Side-chain changes at a nanobody interface with a RelE/ParE family toxin

The site posed a problem of mixed chemistry: nonpolar helix side chains, which must be covered to exclude water, lay beside acidic groups and a strand whose polar atoms need partners when buried. The target was a type II toxin-antitoxin system RelE/ParE family toxin from a Polyangiaceae bacterium, possibly one domain of it, and the binder was a nanobody. All structures and shifts in binding came from computation, not measurement.

Target sequence: MNVFISTRAGRAAARINARWSKHADFPSTFAQELLEAIDFLGSVDTPGTPFPTEKRPGLKRLLMPKSRCHIHFEIDERKQMIRVLHVWDGRRETTPKL

Starting nanobody: QVQLVESGGGLVQAGGSLRLSCAASRREDGFITVAWFRQAPGKEREFVAKILLILDITTYGDSVKGRFTISRDKGKNTVYLQMDSLKPEDTAVYYCAAASRGTGTEEPSAYQYWGQGTQVTVSS

Co-folded model of the target and the binder:
């Protein structure tokens, strides 16, 4: 299944990666894990776990355990694609508004 | 019905430079990796360079490292290959390709979209 990355998710990923590249002993960890997660999302039938919201009852979440970040996504059954809506740093206190 | 269109090929003397462009005919939201491949007569397609569009991470084939640079214009659907210090061995048809995946993308089989190719000829 093809994976679409929203503009919001791409900007969030870039911000997280900039922090990782400056401050971690392993500056490529987030980037490598993100690529693996994107490929995993496209290769399995039922990726991630349900994370519904009022506006998005089909919202799902995938944990990236090394970086402690989350991918928030939906499956578009009609177009047979996965839409990545946000990438969120789990160490932050602010819950993303989706 | 996205099409990739290469441009910027041509004839150049050894030691010269060329810049190739790869433009999508329309915005395509499913592209994760864009790459350049090349094929000389009688040879298999060879990986040249790739760029991961979400983070702009670049990777190069060993034969072009230090001489070629892949980049993109974030405001346009365009990826570039700057080719410096060209050698006769760089003579080939250069293909732009796009994939909906981020790993295993040095193999042509990973790519779903291909351009028609642009000829680069480096004379001694």
């Amino acid at each position: 299944m093809n994976v679409f990355i929203s503009t919001r998710a791409g900007r969030a990923a870039a911000r997280i990666n900039a922090r990782w590249s400056k401050h971690a002993d392993f500056p490529s960890t987030f980037a490598q894990e993100l690529l693996e997660a994107i490929d995993f999302l496209g290769s399995v039938d039922t990726p991630g776990t349900p994370f519904p919201t009022e506006k998005r009852p089909g919202l799902k979440r995938l944990l990236m355990p090394k970086s402690r970040c989350h991918i928030h996504f939906e499956i578009d059954e009609r177009k047979q694609m996965i839409r990545v809506l946000h990438v969120w740093d789990g160490r932050r206190e602010t819950t993303p508004k989706l | 019905q996205v099409q990739l269109v290469e441009s910027g090929g041509g004839l150049v003397q050894a030691g010269g430079s060329l810049r190739l462009s790869c433009a999508a005919s329309r915005r395509e939201d499913g592209f994760i990796t864009v790459a350049w491949f090349r094929q000389a007569p009688g040879k298999e397609r060879e990986f040249v360079a790739k760029i991961l569009l979400i983070l702009d991470i670049t990777t190069y084939g060993d034969s072009v490292k230090g001489r070629f640079t892949i980049s993109r214009d974030k405001g346009k659907n365009t990826v570039y290959l700057q080719m410096d210090s060209l050698k006769p061995e760089d003579t080939a048809v250069y293909y732009c390709a796009a994939a909906s995946r981020g790993t295993g993308t040095e193999e042509p089989s990973a790519y779903q979209y291909w351009g028609q190719g642009t000829q680069v000829t480096v004379s001694s």

Numbering runs sequentially along each chain, not by an antibody scheme. At the start, nanobody Ile32 in CDR1 and Leu52, Ile54 and Leu55 in CDR2 covered a patch that included target Ile5, Ala13, Leu34, Leu35 and Ile38. In CDR3, Ser100 hydrogen-bonded to target Asn2, and Gly102 and Thr103 to target Asp39. Every change was made in the nanobody, and each mutant was compared with the template, the best design up to that point.

In the presence of arginine 27 to lysine and leucine 55 to methionine, predicted binding appeared unaffected. Position 27 in CDR1 gave up only a marginal touch on target Thr7. Met55 kept leucine's partners, target Ala13, Asn17, Ala31 and Leu34, suggesting that a flexible nonpolar chain of similar size could fill the same space. Neither change was kept.

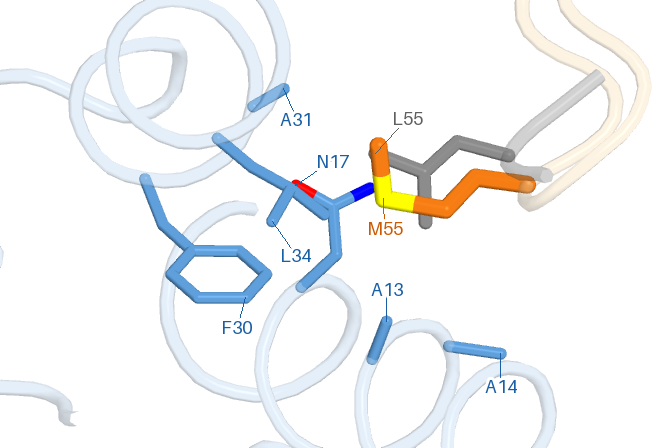
Leucine 55 to methionine near target Ala13, Asn17, Ala31 and Leu34, with the old side chain gray, the new one orange and target residues blue. The close-ups each come from a single predicted structure, whose polar contacts are dashed; the text follows the consensus of the predictions, so the two can differ.

Computed for isoleucine 54 to tyrosine: weaker binding to the target. Isoleucine had rested against target Ile5, Ala13 and Leu34. Tyrosine held Ile5 and reached Gly10 but lost the others, so its flat ring probably fitted this aliphatic surface less closely.

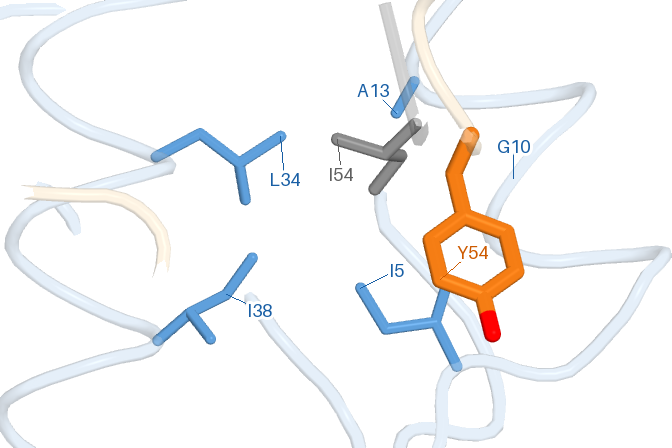
Isoleucine 54 to tyrosine near target Ile5, Gly10, Ala13 and Leu34.

Judged against the template, leucine 55 to phenylalanine conferred diminished predicted binding. The ring retained all of leucine's partners and added target Phe30, but neighboring nanobody Ile54 lost target Ala13. The extra bulk may have come at the cost of the adjacent fit.

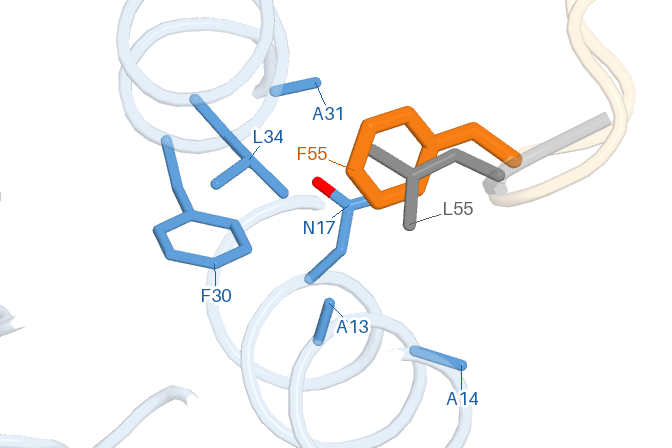
Leucine 55 to phenylalanine near target Ala13, Asn17, Phe30, Ala31 and Leu34.

With leucine 52 to lysine and isoleucine 54 to alanine, modelled binding appeared greatly diminished, and no reliable arrangement of the complex emerged. The mutant put a charge where leucine had covered target Leu35 and removed most of the side chain that had met target Ile5, Ala13 and Leu34. Either could have been responsible.

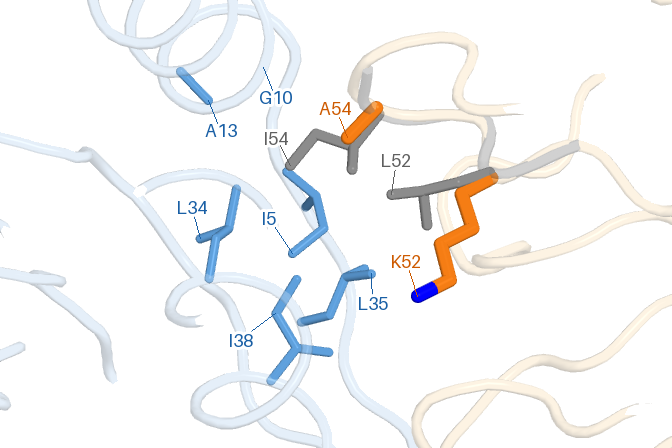
Isoleucine 54 to alanine and leucine 52 to lysine, laid onto the earlier pose near target Ile5, Leu34 and Leu35.

For glycine 102 to alanine, the computation gave tighter binding. The backbone hydrogen bond to target Asp39 survived, and the new methyl group settled against target Leu35. Nanobody Ser100 also gained a hydrogen bond to the backbone of target Val3. Alanine plausibly filled a small gap while restricting the loop's flexibility. This mutant became the template.

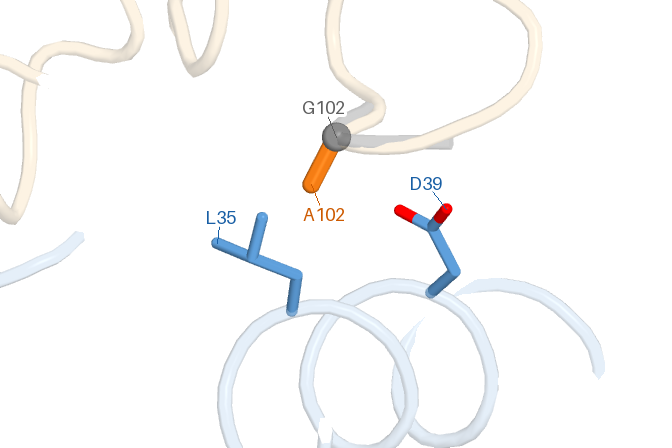
Glycine 102 to alanine near target Leu35 and Asp39.

Relative to that template, alanine 102 to methionine conferred much weaker predicted binding. The complex could not be modelled with confidence, so no new contacts could be read. The space between target Leu35 and Asp39, which had accepted a methyl group, was probably too shallow for a long chain.

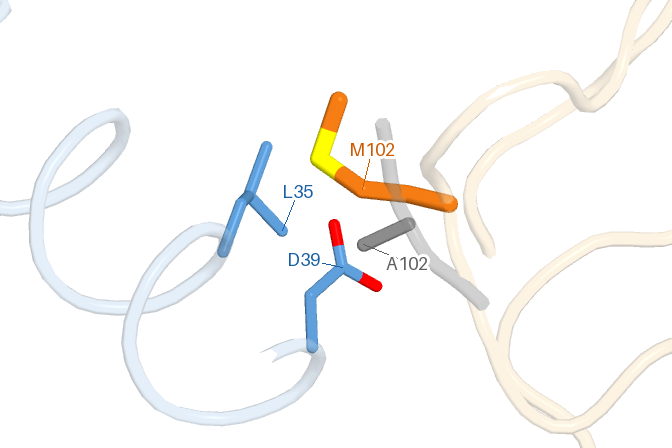
Alanine 102 to methionine near target Leu35 and Asp39.

In the presence of leucine 55 to serine and tyrosine 113 to tryptophan, predicted binding appeared sharply diminished. Ser55 kept only target Ala13, and position 113 in CDR3 lost its faint contact with target Asn2. The nanobody shifted, its Ile57 taking over target Asn17 and Ala31 while its Ser100 left target Asn2 and Val3. Lost nonpolar bulk at 55 seemed the likelier cause, though it was not tested alone.

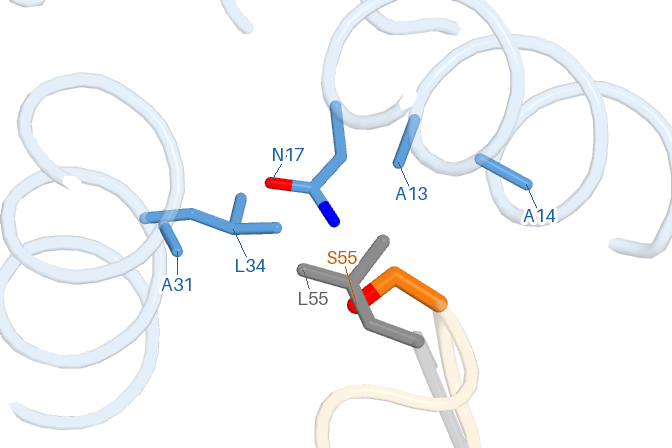
Leucine 55 to serine near target Ala13, Asn17, Ala31 and Leu34.

Computed for isoleucine 54 to leucine: much weaker binding. In this template isoleucine reached target Ile5, Ala13, Leu34 and Ile38, whereas leucine met only Ile5 and Leu34. The bond from nanobody Ser100 to target Val3 also disappeared. Because these isomers differ only in where they branch, shape evidently mattered here beyond hydrophobicity.

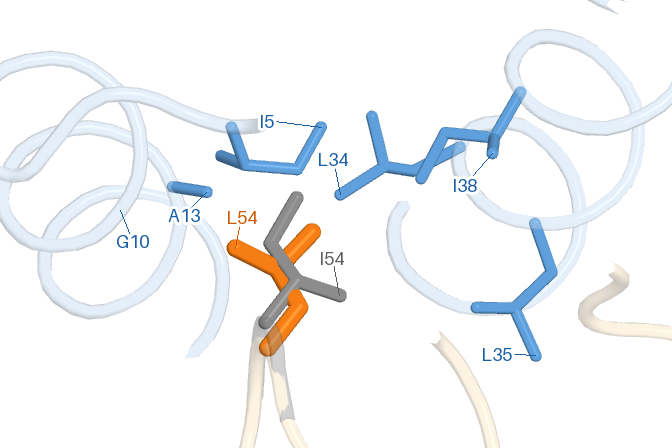
Isoleucine 54 to leucine near target Ile5, Ala13, Leu34 and Ile38.

Judged against the template, glycine 104 to lysine conferred improved predicted binding. Neither residue at this CDR3 position made lasting contact with the target, although nanobody Asp29 gained a backbone hydrogen bond to target Asn2. The contacts did not explain the result well; an effect on loop shape or attraction to the nearby acidic helix was possible. The change was carried forward.

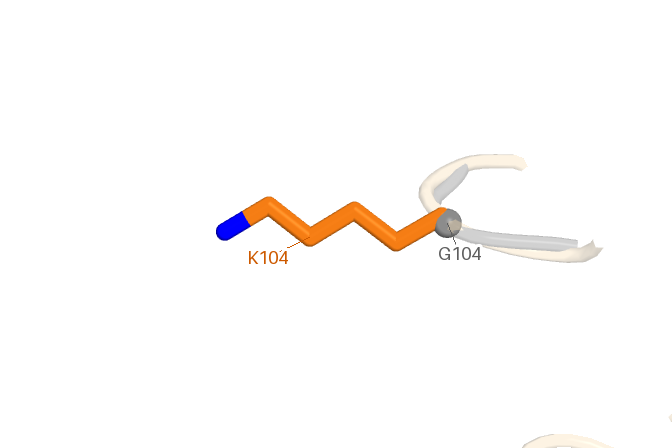
Glycine 104 to lysine, with no target residue close enough to be drawn.

With leucine 52 to asparagine and serine 100 to asparagine, modelled binding appeared enhanced. Asn52 still lay against target Leu35, and Asn100 preserved serine's contact with target Asn2 and its hydrogen bond to the Val3 backbone. Nanobody Asp29 traded its bond to Asn2 for contact with target Phe4, Thr103 reached target Glu36, and Ile32 drew back from target Ile5 and Ile38. The gain could not be assigned to either change, and both entered the template.

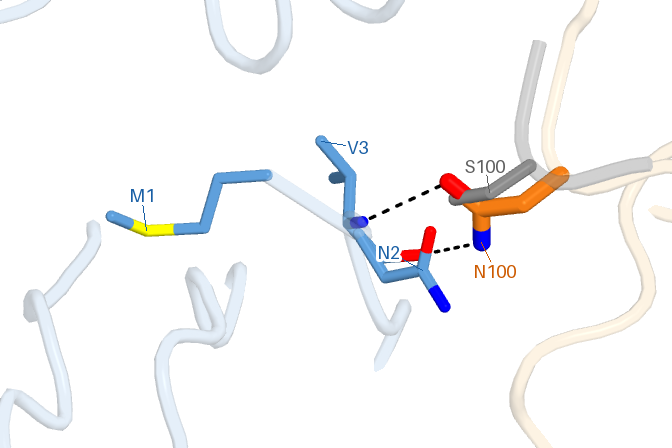
Serine 100 to asparagine near target Met1, Asn2 and Val3.

For isoleucine 32 to phenylalanine, the computation gave weaker binding. Isoleucine now only grazed target Val3 and Ile38, while the ring pressed on both and on Ile5, and nanobody Arg101 formed a salt bridge with target Asp39. However, nanobody Asn100 lost its hold on target Asn2 and Val3. The added bulk may have displaced a more valuable polar contact.

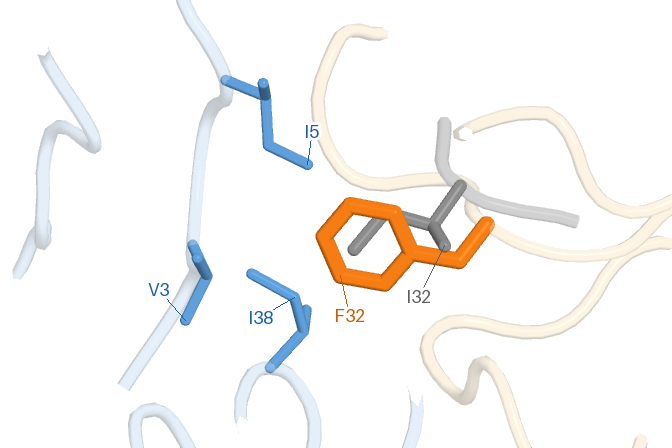
Isoleucine 32 to phenylalanine near target Val3, Ile5 and Ile38.

Against the same template, isoleucine 32 to valine conferred diminished predicted binding. Valine just brushed target Val3 and no longer reached Ile38. Nanobody Asn100 exchanged its bond to the Val3 backbone for one to target Asn2, while nanobody Asp29 and Ile54 lost target Phe4 and Ile5, respectively. Since larger and smaller residues both disturbed Asn100, Ile32 may have acted as a spacer.

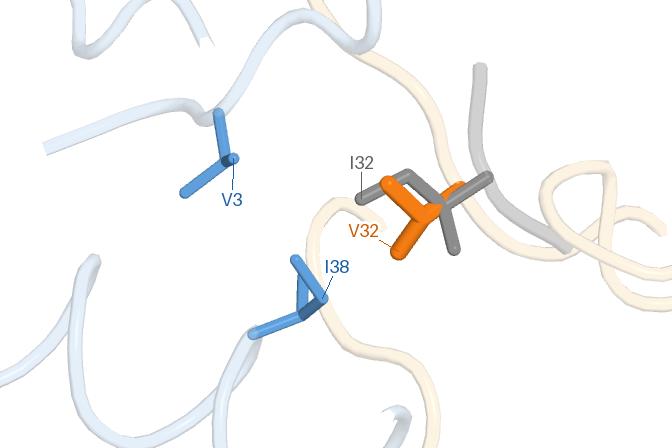
Isoleucine 32 to valine near target Val3 and Ile38.

In the presence of aspartate 29 to glutamate, predicted binding appeared unaffected. Both acids leaned on target Phe4, so this CDR1 contact seemed indifferent to an extra methylene group. Aspartate was retained.

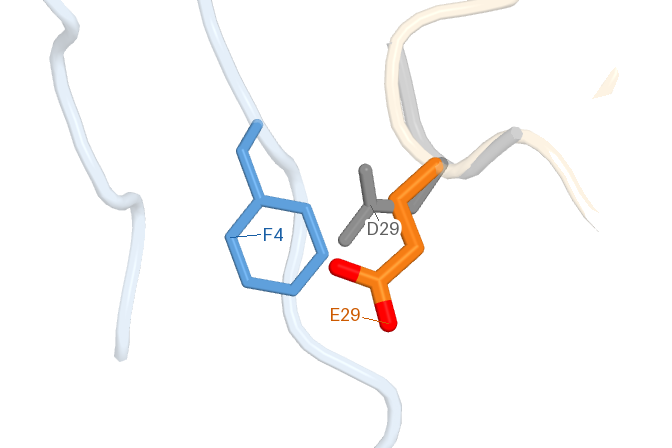
Aspartate 29 to glutamate near target Phe4.

Computed for glycine 30 to tryptophan: essentially unaltered binding. Glycine had scarcely met target Phe4, and the indole lay against target Asn2 instead. Covering a polar residue at the edge of the site apparently earned little, and glycine stayed.

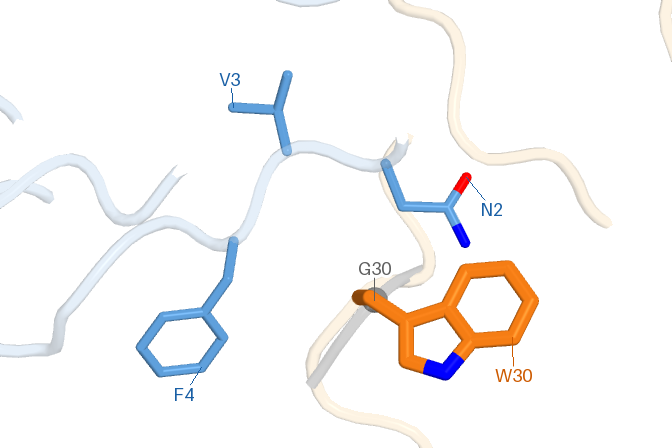
Glycine 30 to tryptophan near target Asn2, Val3 and Phe4.

Judged against the template, asparagine 100 to aspartate conferred diminished predicted binding. The hydrogen bond to the target's Val3 backbone vanished, contact with Asn2 became slight, and nanobody Ile54 moved from target Ile5 to Leu35. Serine and asparagine can donate a side-chain hydrogen bond, whereas charged aspartate cannot and is costlier to bury; either difference could account for the loss.

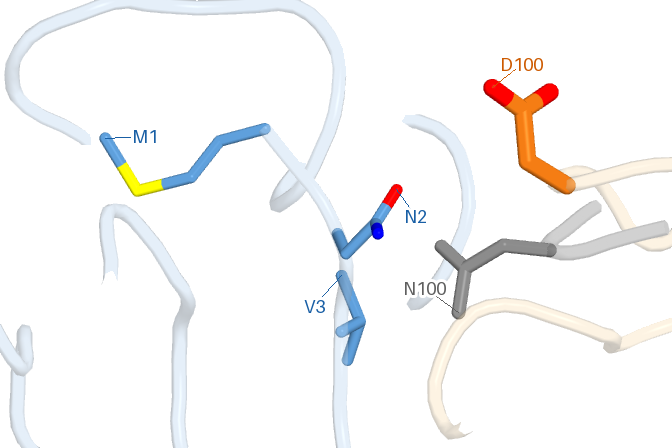
Asparagine 100 to aspartate near target Met1, Asn2 and Val3.

With isoleucine 54 to tyrosine, now made in the later template, modelled binding appeared greatly diminished. Isoleucine had bridged target Ile5 and Ile38, but tyrosine kept only Ile5. Nanobody Asp29 lost target Phe4, and Ile57's new contact with target Ala31 did not compensate. The ring seemed a poor match in both backgrounds.

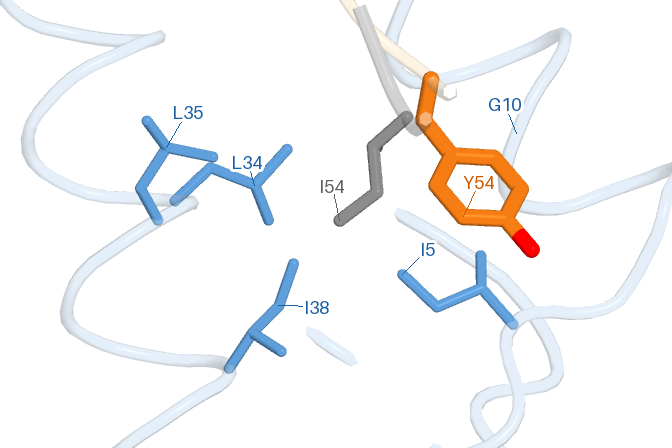
Isoleucine 54 to tyrosine near target Ile5, Leu34, Leu35 and Ile38.

For alanine 102 to leucine, the computation gave much weaker binding. Leucine met target Ile38, giving up alanine's contact with Leu35 and its backbone bond to Asp39. The nanobody slid, separating its Asn52, Ile54 and Asn100 from target Leu35, Ile38 and Asn2, respectively. As with methionine, the side chain was probably too large to let the backbone approach the helix.

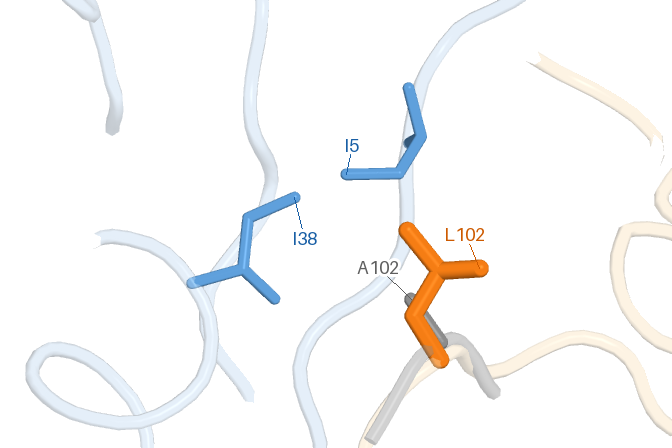
Alanine 102 to leucine near target Ile5 and Ile38, with the old binder laid onto the new pose.

Relative to the template, arginine 101 to isoleucine conferred far weaker predicted binding. Arginine had only skimmed target Asp39, whereas isoleucine lay against target Asn2 in a different binding orientation. So light an original contact did not explain the loss, though arginine may have supported the CDR3 conformation or complemented the acidic helix from a distance.

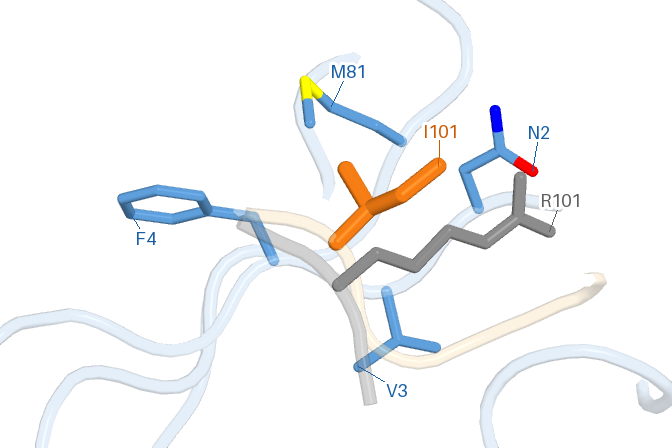
Arginine 101 to isoleucine near target Asn2, Val3 and Phe4, with the old binder laid onto the new pose.

The best design overall combined glycine 102 to alanine, glycine 104 to lysine, leucine 52 to asparagine and serine 100 to asparagine. It was predicted to bind far better than the starting nanobody, with a confidently modelled interface.

Final nanobody: QVQLVESGGGLVQAGGSLRLSCAASRREDGFITVAWFRQAPGKEREFVAKINLILDITTYGDSVKGRFTISRDKGKNTVYLQMDSLKPEDTAVYYCAAANRATKTEEPSAYQYWGQGTQVTVSS

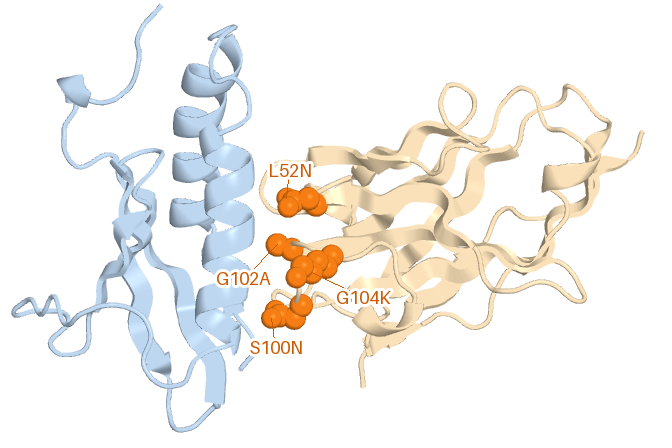
The whole final complex, with the target pale blue, the nanobody pale orange and side chains that differ from the start as orange spheres.

The predictions favored closely fitted aliphatic side chains in CDR2: isoleucine at nanobody position 54, against target Ile5 and Ile38, and leucine or possibly methionine at 55, against target Ala13, Asn17, Ala31 and Leu34. In CDR3 they favored a neutral hydrogen-bond donor at 100 for the target's Val3 backbone, and alanine at 102, small enough to touch target Leu35 while its backbone bonded to Asp39. Thr103, never varied, also bonded to Asp39. Ile32, Arg101 and Lys104 were preferred despite little direct contact, and asparagine suited position 52 alongside Asn100, while positions 29 and 30 tolerated the changes tried.

The predictions disfavored aromatic rings at 32, 54 and 55, leucine at 54, valine at 32, aspartate at 100, isoleucine at 101 and long side chains at 102. Shrinking 54 or 55 also looked unfavorable, though only in paired changes. Overall, they favored side chains sized to cover the nonpolar patch without disturbing the hydrogen bonds to target Val3 and Asp39.